A nanobody against an EndoU-like nuclease domain

The surface this nanobody covers is a patch of strands and loops, mixing aliphatic side chains with polar and acidic ones. It belongs to a Phage-Barnase-EndoU-ColicinE5/D-RelE like nuclease 3 domain-containing protein from Cyanobacteriota. Every structure here, and every judgment of how a mutation affects binding, is computed rather than measured.

The target sequence is MDKIAISRNGVSIRLPHERWQHIIERHGGLDDKQDFLLEAIANPDKIITGNDGALMAIKELEVGKVLVAVYKEETAEDGFVITAFPTRRLNSLNRRIQIWP

The starting nanobody is DVQLVESGGGLVQPGGSLRLSCAASGFTFGNYFMGWFRQAPGKEREFIGTINYRGNGTWYAVSEKGRFTISRDNSKNTLYLQMNSLRPEDTAVYYCARLHSPYLPSGEDYWGQGTLVTVSS

This is the structural model for those sequences.
Amino acid sequence: MDKIAISRNGVSIRLPHERWQHIIERHGGLDDKQDFLLEAIANPDKIITGNDGALMAIKELEVGKVLVAVYKEETAEDGFVITAFPTRRLNSLNRRIQIWP
Amino acid sequence: DVQLVESGGGLVQPGGSLRLSCAASGFTFGNYFMGWFRQAPGKEREFIGTINYRGNGTWYAVSEKGRFTISRDNSKNTLYLQMNSLRPEDTAVYYCARLHSPYLPSGEDYWGQGTLVTVSS
């Protein structure tokens, strides 16, 4: 079953089962975080620019550690999750352009 | 065919105001971020800012906030740029663009032909 989050621009962001399997295979510690990933897209702490037109929704996992949800809006009505990863490298994220809030 | 046709340019005195319009056709207007650019004589094209799909969020690349306001009317397929307190350095050809990606311009953006704004006494 594909999961969906509604982005801050009102876009349906799909998380296909196959994409989720790829994410947890590459990034240990996310197996139980699927709903948190979707919540990060819908209600992030902030959104910053990613590479090649992608967007990065940031949400705190614990003090000093965030989940980064990387997603793309293809149209006003459709988008998808590219990847997600936890990180403590907040300074490198802060160098990117913040576009929300 | 995708078409973006700018209008509303002209000669204006310093301190004046202009509202530029961009009529869009050939695509679903509400599916795209739209943006404004300008190119002054002898300068590279400059990104002014962008507006999201619904028109309820705008982002400005230049520090001209408060003077320039981007808006859109999706029922009329039209993008607008309100320019206030105009100065001679605002003299440029102003371009409407359909952005390929949200927020930031890219080489895949689609452009109008431009409308000339001249700010002079």
């Amino acid at each position: 079953m594909d999961k969906i989050a509604i982005s801050r621009n009102g876009v349906s962001i799909r998380l296909p089962h196959e994409r989720w399997q790829h994410i947890i295979e590459r990034h240990g510690g996310l197996d139980d975080k699927q709903d948190f990933l979707l919540e990060a897209i819908a209600n992030p702490d902030k959104i910053i620019t990613g590479n090649d037109g992608a967007l990065m929704a940031i949400k705190e996992l614990e003090v000093g550690k965030v989940l980064v949800a990387v997603y793309k809006e293809e149209t006003a009505e459709d988008g998808f999750v590219i990847t997600a990863f936890p990180t403590r490298r907040l300074n490198s994220l802060n160098r990117r352009i913040q576009i929300w809030p | 065919d995708v078409q973006l046709v700018e209008s509303g340019g002209g000669l204006v005195q310093p301190g004046g105001s202009l509202r530029l319009s961009c009529a869009a056709s050939g695509f679903t207007f509400g599916n795209y971020f739209m943006g404004w650019f300008r190119q002054a004589p002898g300068k590279e094209r400059e990104f002014i800012g962008t507006i999201n799909y619904r028109g309820n969020g705008t982002w400005y690349a230049v520090s001209e906030k408060g003077r320039f306001t981007i808006s859109r009317d999706n029922s009329k397929n039209t993008l607008y740029l309100q320019m206030n307190s105009l100065r001679p350095e605002d003299t440029a050809v102003y371009y409407c663009a359909r952005l390929h990606s949200p927020y930031l311009p890219s080489g895949e953006d689609y452009w109008g032909q431009g409308t000339l704004v001249t700010v002079s006494s």

Numbering runs sequentially along each chain, not by an antibody scheme. In the starting model, target N9 is surrounded by the binder's recognition loops: F33 of CDR1 rests against it, while N52 of CDR2 and Y103 of CDR3 hydrogen-bond to it. Each candidate is made from, and compared with, the best design so far, which we call the working design.

We begin with Y53T in CDR2, which our calculations indicate strongly disfavors complex formation. The tyrosine lies against target N9, V11, E73, T75 and A76 and hydrogen-bonds to E73. Threonine is probably too short to span that patch, and the variant cannot be placed reliably on the target.

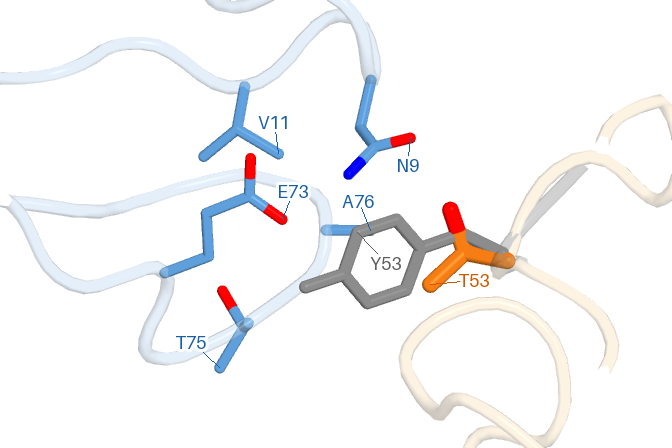
Y53T is laid onto the earlier pose, with the old side chain gray, the new one orange, and target N9, V11, E73, T75 and A76 blue. Dashes in these pictures mark polar contacts in a single prediction; the description keeps to bonds found in a majority of the models.

With Y103F in CDR3, predicted affinity is far lower than that of the working design. Y103 hydrogen-bonds to target N9 and packs against L55 and I99. Phenylalanine keeps the ring yet yields no dependable complex, which suggests that the hydroxyl matters.

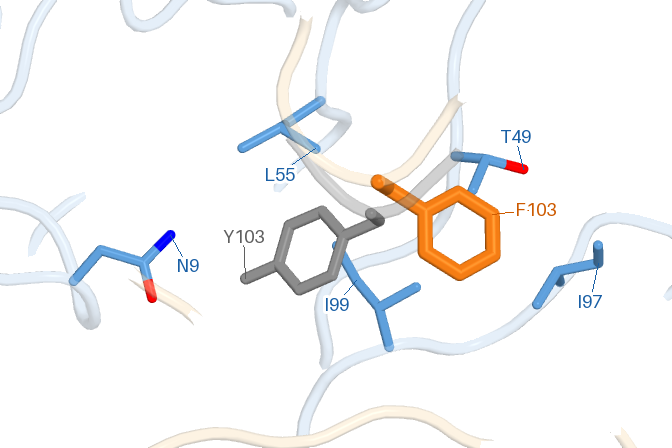
Y103F is shown with target N9, T49, L55, I97 and I99.

The candidate combining N31R and Y103L is expected to bind much less strongly. Binder N31, in CDR1, originally rests on target T75, and the variant has no clear binding mode. Leucine cannot supply the hydrogen bond to target N9, but either mutation could contribute.

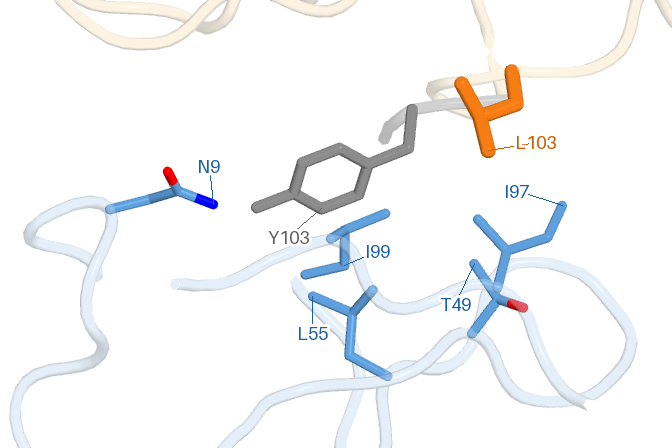
Y103L is laid onto the earlier pose beside target N9, L55 and I99.

F33M, by our calculations, strongly disfavors the complex. The phenylalanine lies against target N9, whereas with methionine the binder's placement becomes uncertain. A flexible chain may be a poor substitute for a flat, rigid ring.

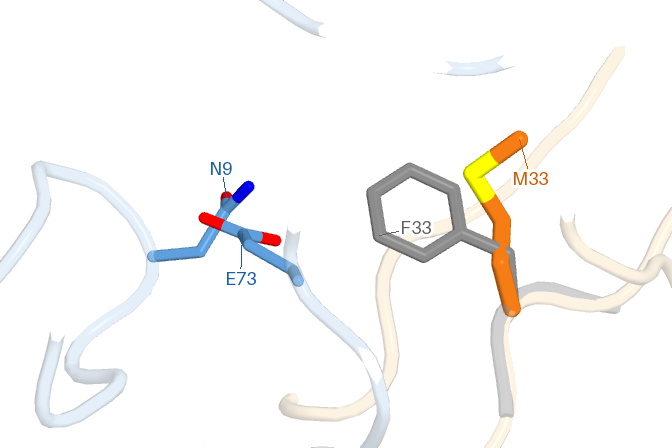
F33M is overlaid on the earlier pose near target N9 and E73.

For F33N with Y103M, modelled affinity is far lower. Both mutations remove aromatic residues that meet target N9, and no convincing complex emerges. The loss of enclosure around that asparagine is a plausible cause.

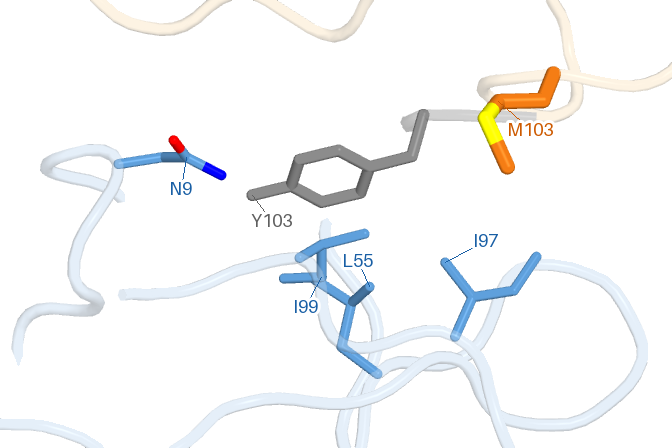
Y103M is overlaid on the earlier pose with target N9, L55, I97 and I99.

The Y103W candidate is predicted to bind much more weakly. Tryptophan offers ample surface for target L55 and I99, yet the model finds no settled arrangement. Its larger ring and differently placed donor probably cannot reproduce tyrosine's bond to target N9.

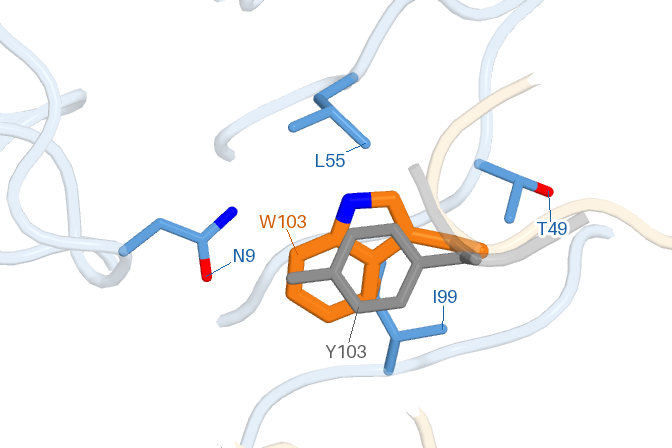
Y103W appears with target N9, T49, L55 and I99.

G30I in CDR1 is calculated to work strongly against complex formation. The glycine only grazes target A76, so contacts do not explain why the variant cannot be positioned with confidence. The loop may need a backbone shape that glycine allows and branched isoleucine resists.

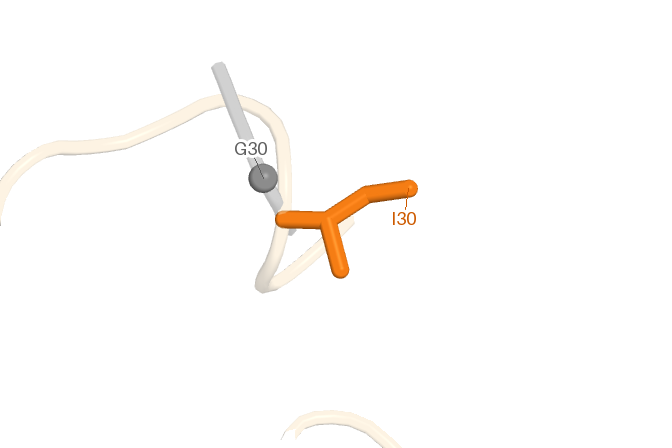
G30I is shown with no target residue close enough to draw.

With N31L and Y103M together, predicted affinity is far lower. The original side chains reach target T75 and the N9, L55 and I99 patch, respectively, and their replacements give no trustworthy pose. Since Y103 changes too, we learn little about binder position 31.

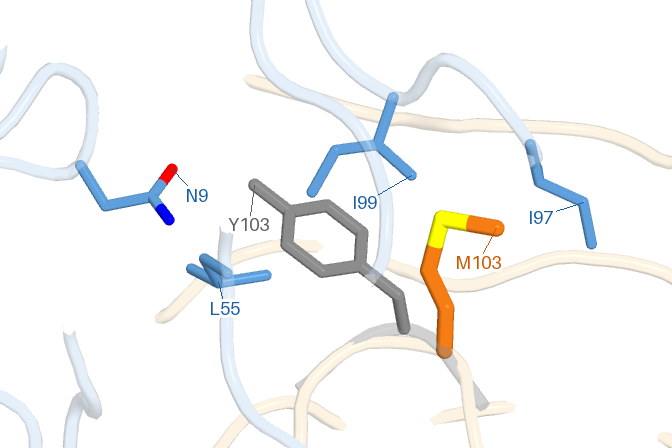
Y103M appears with target N9, L55, I97 and I99.

The N31W candidate is expected to bind more strongly. Tryptophan keeps the contact with target T75 and extends to E77, while its backbone forms a hydrogen bond with the backbone of target A76. The broad ring may settle CDR1 where the main chains can pair. This becomes the working design.

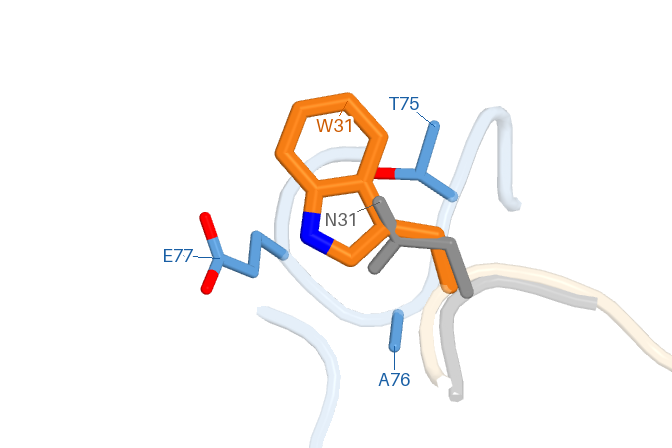
N31W is shown with target T75, A76 and E77.

Our calculations indicate that W59Y in CDR2 strongly disfavors the complex. In the working design, W59 lies against target I97 and I99. Tyrosine only brushes I97, and the binder shifts on the target. Lost hydrophobic packing is a likely cause, perhaps because a hydroxyl-tipped ring sits poorly against these isoleucines.

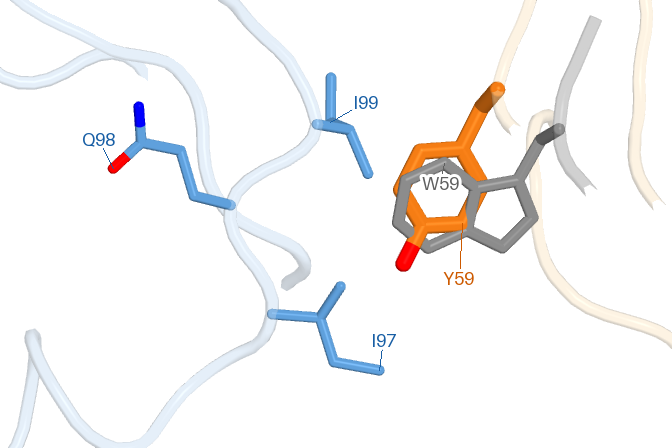
W59Y is shown with target I97, Q98 and I99.

For H100Y in CDR3, computed affinity is far lower. The histidine has no persistent contact with the target, so no lost contact accounts for the variant's uncertain placement. It may instead support the shape of CDR3.

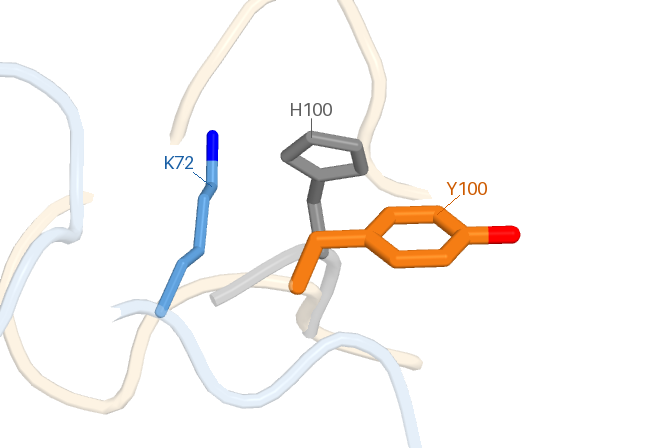
H100Y is laid onto the earlier pose near target K72.

Y103F, now in the presence of W31, is predicted to bind much less strongly. Without the hydroxyl that bonds to target N9, there is again no reliable complex. The gain in CDR1 apparently cannot compensate.

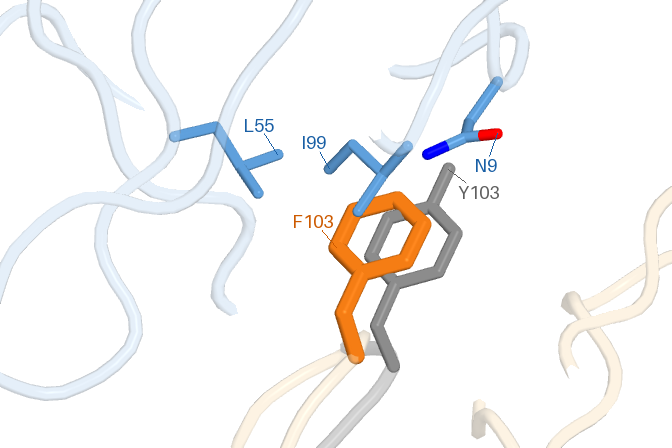
Y103F appears with target N9, L55 and I99.

S101F in CDR3 favors complex formation in our calculations. Serine touches target G53, and phenylalanine covers D52 as well. Glycine leaves the target backbone exposed, which plausibly suits a flat ring. The hydrogen bond from binder N52 to target N9, seen in the starting model, also returns. The working design now carries N31W and S101F.

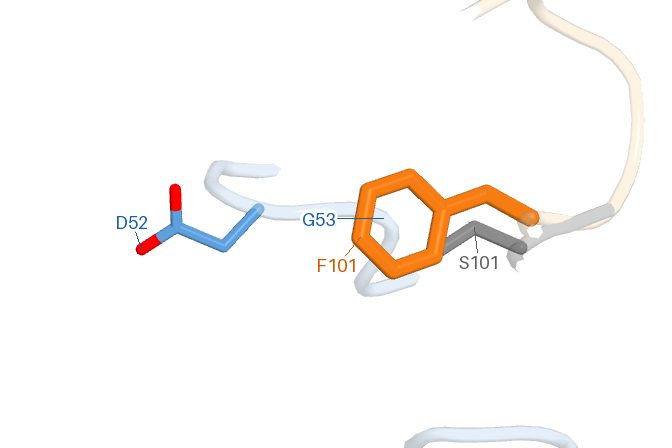
S101F is shown with target D52 and G53.

With Y103I, predicted affinity falls far below that of the working design. Isoleucine is chemically like target L55 and I99, but its side chain cannot hydrogen-bond to N9, and the binding mode is unresolved. Hydrophobicity alone seems insufficient here.

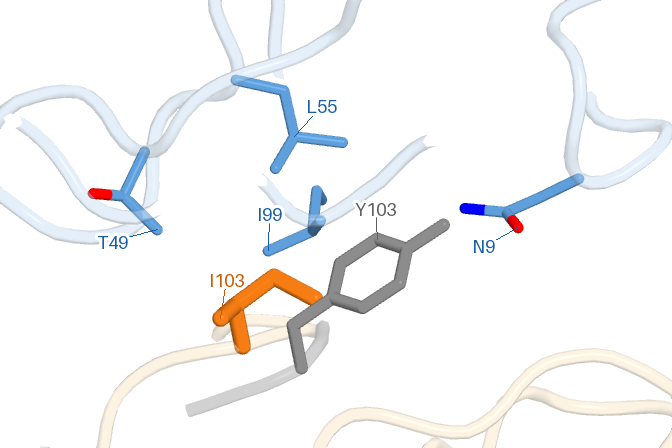
Y103I appears with target N9, T49, L55 and I99.

Y103F, made with both W31 and F101 in place, is expected to bind much more weakly. Once more the model cannot place the binder securely. The same result in three backgrounds strengthens the inference that the hydroxyl's bond to target N9 anchors the interface.

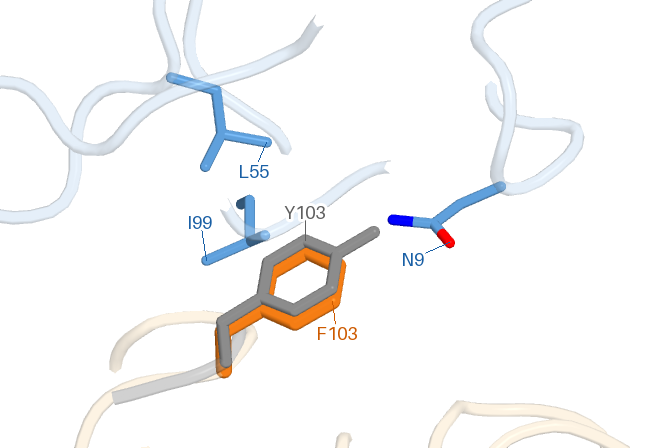
Y103F is shown beside target N9, L55 and I99.

N52T with F101R is calculated to disfavor the complex. Threonine loses the hydrogen bond to target N9 and hardly reaches that residue. Arginine keeps contact with target G53 but loses D52, despite their opposite charges. Either loss could explain the result, and neither mutation is kept.

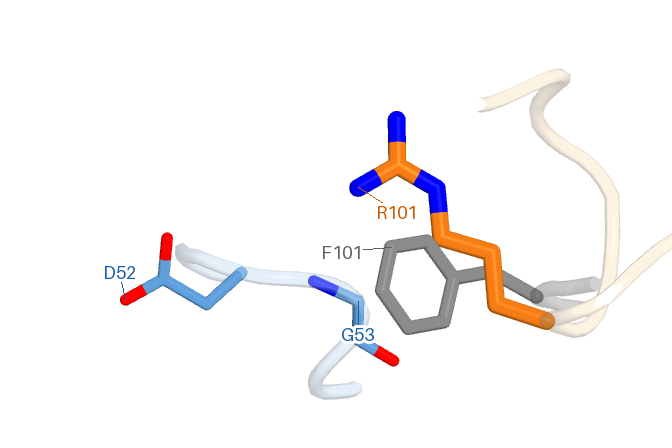
F101R is shown with target D52 and G53.

For W31Y with W59F, predicted affinity is higher. Y31 preserves the packing against target T75 and E77 and the backbone bond with A76. F59 stays against target I99 but gives up tryptophan's contact with I97 and the hydrogen bond it makes, in the working design, to the Q98 backbone. These contacts do not explain the gain, and neither mutation can be credited alone. Both are kept.

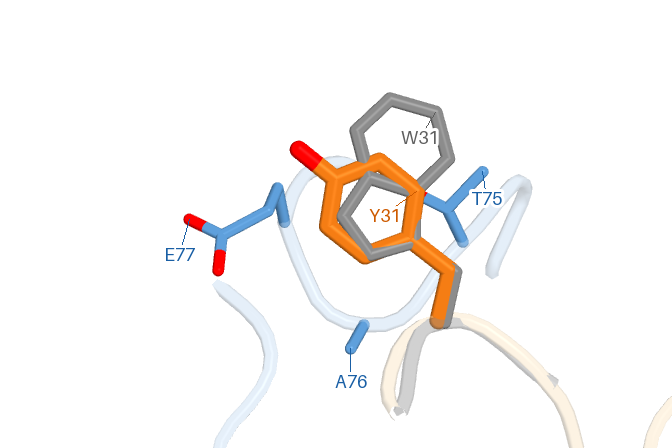
W31Y is shown with target T75, A76 and E77.

The best design overall therefore carries N31Y, W59F and S101F. It is predicted to bind far better than the starting nanobody, and its interface is modelled with confidence.

Its sequence is DVQLVESGGGLVQPGGSLRLSCAASGFTFGYYFMGWFRQAPGKEREFIGTINYRGNGTFYAVSEKGRFTISRDNSKNTLYLQMNSLRPEDTAVYYCARLHFPYLPSGEDYWGQGTLVTVSS

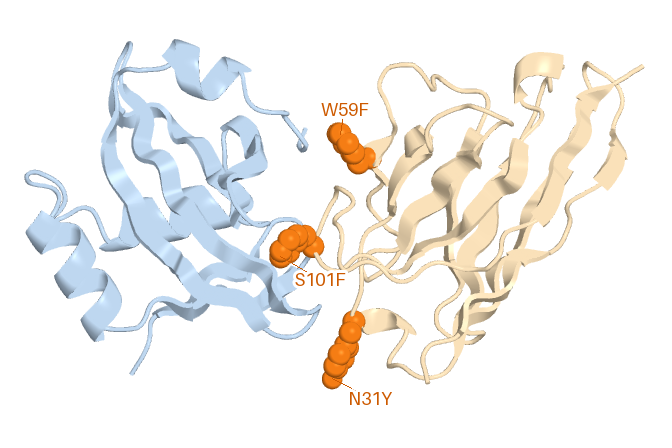
The whole final complex shows the target in pale blue and the binder in pale orange, with side chains that differ from the start as orange spheres.

The predictions favor a binder that encloses target N9 with aromatic rings and hydrogen bonds. That means phenylalanine at binder position 33, tyrosine at 53 reaching to target E73, and tyrosine at 103 bonding to N9 while covering L55 and I99. Asparagine at binder position 52 also bonds to N9, although its contribution is never isolated.

Around this core, the predictions favor aromatic side chains: tyrosine or tryptophan at binder position 31 against target T75 and E77, and phenylalanine at 101 over target D52 and G53. Position 59 is suited by a ring that stays on target I99, either tryptophan or, alongside Y31, phenylalanine. They argue against tyrosine at 59 or 100, isoleucine in place of G30, trading the rings at 33 and 53 for smaller side chains, and replacing Y103, even with phenylalanine.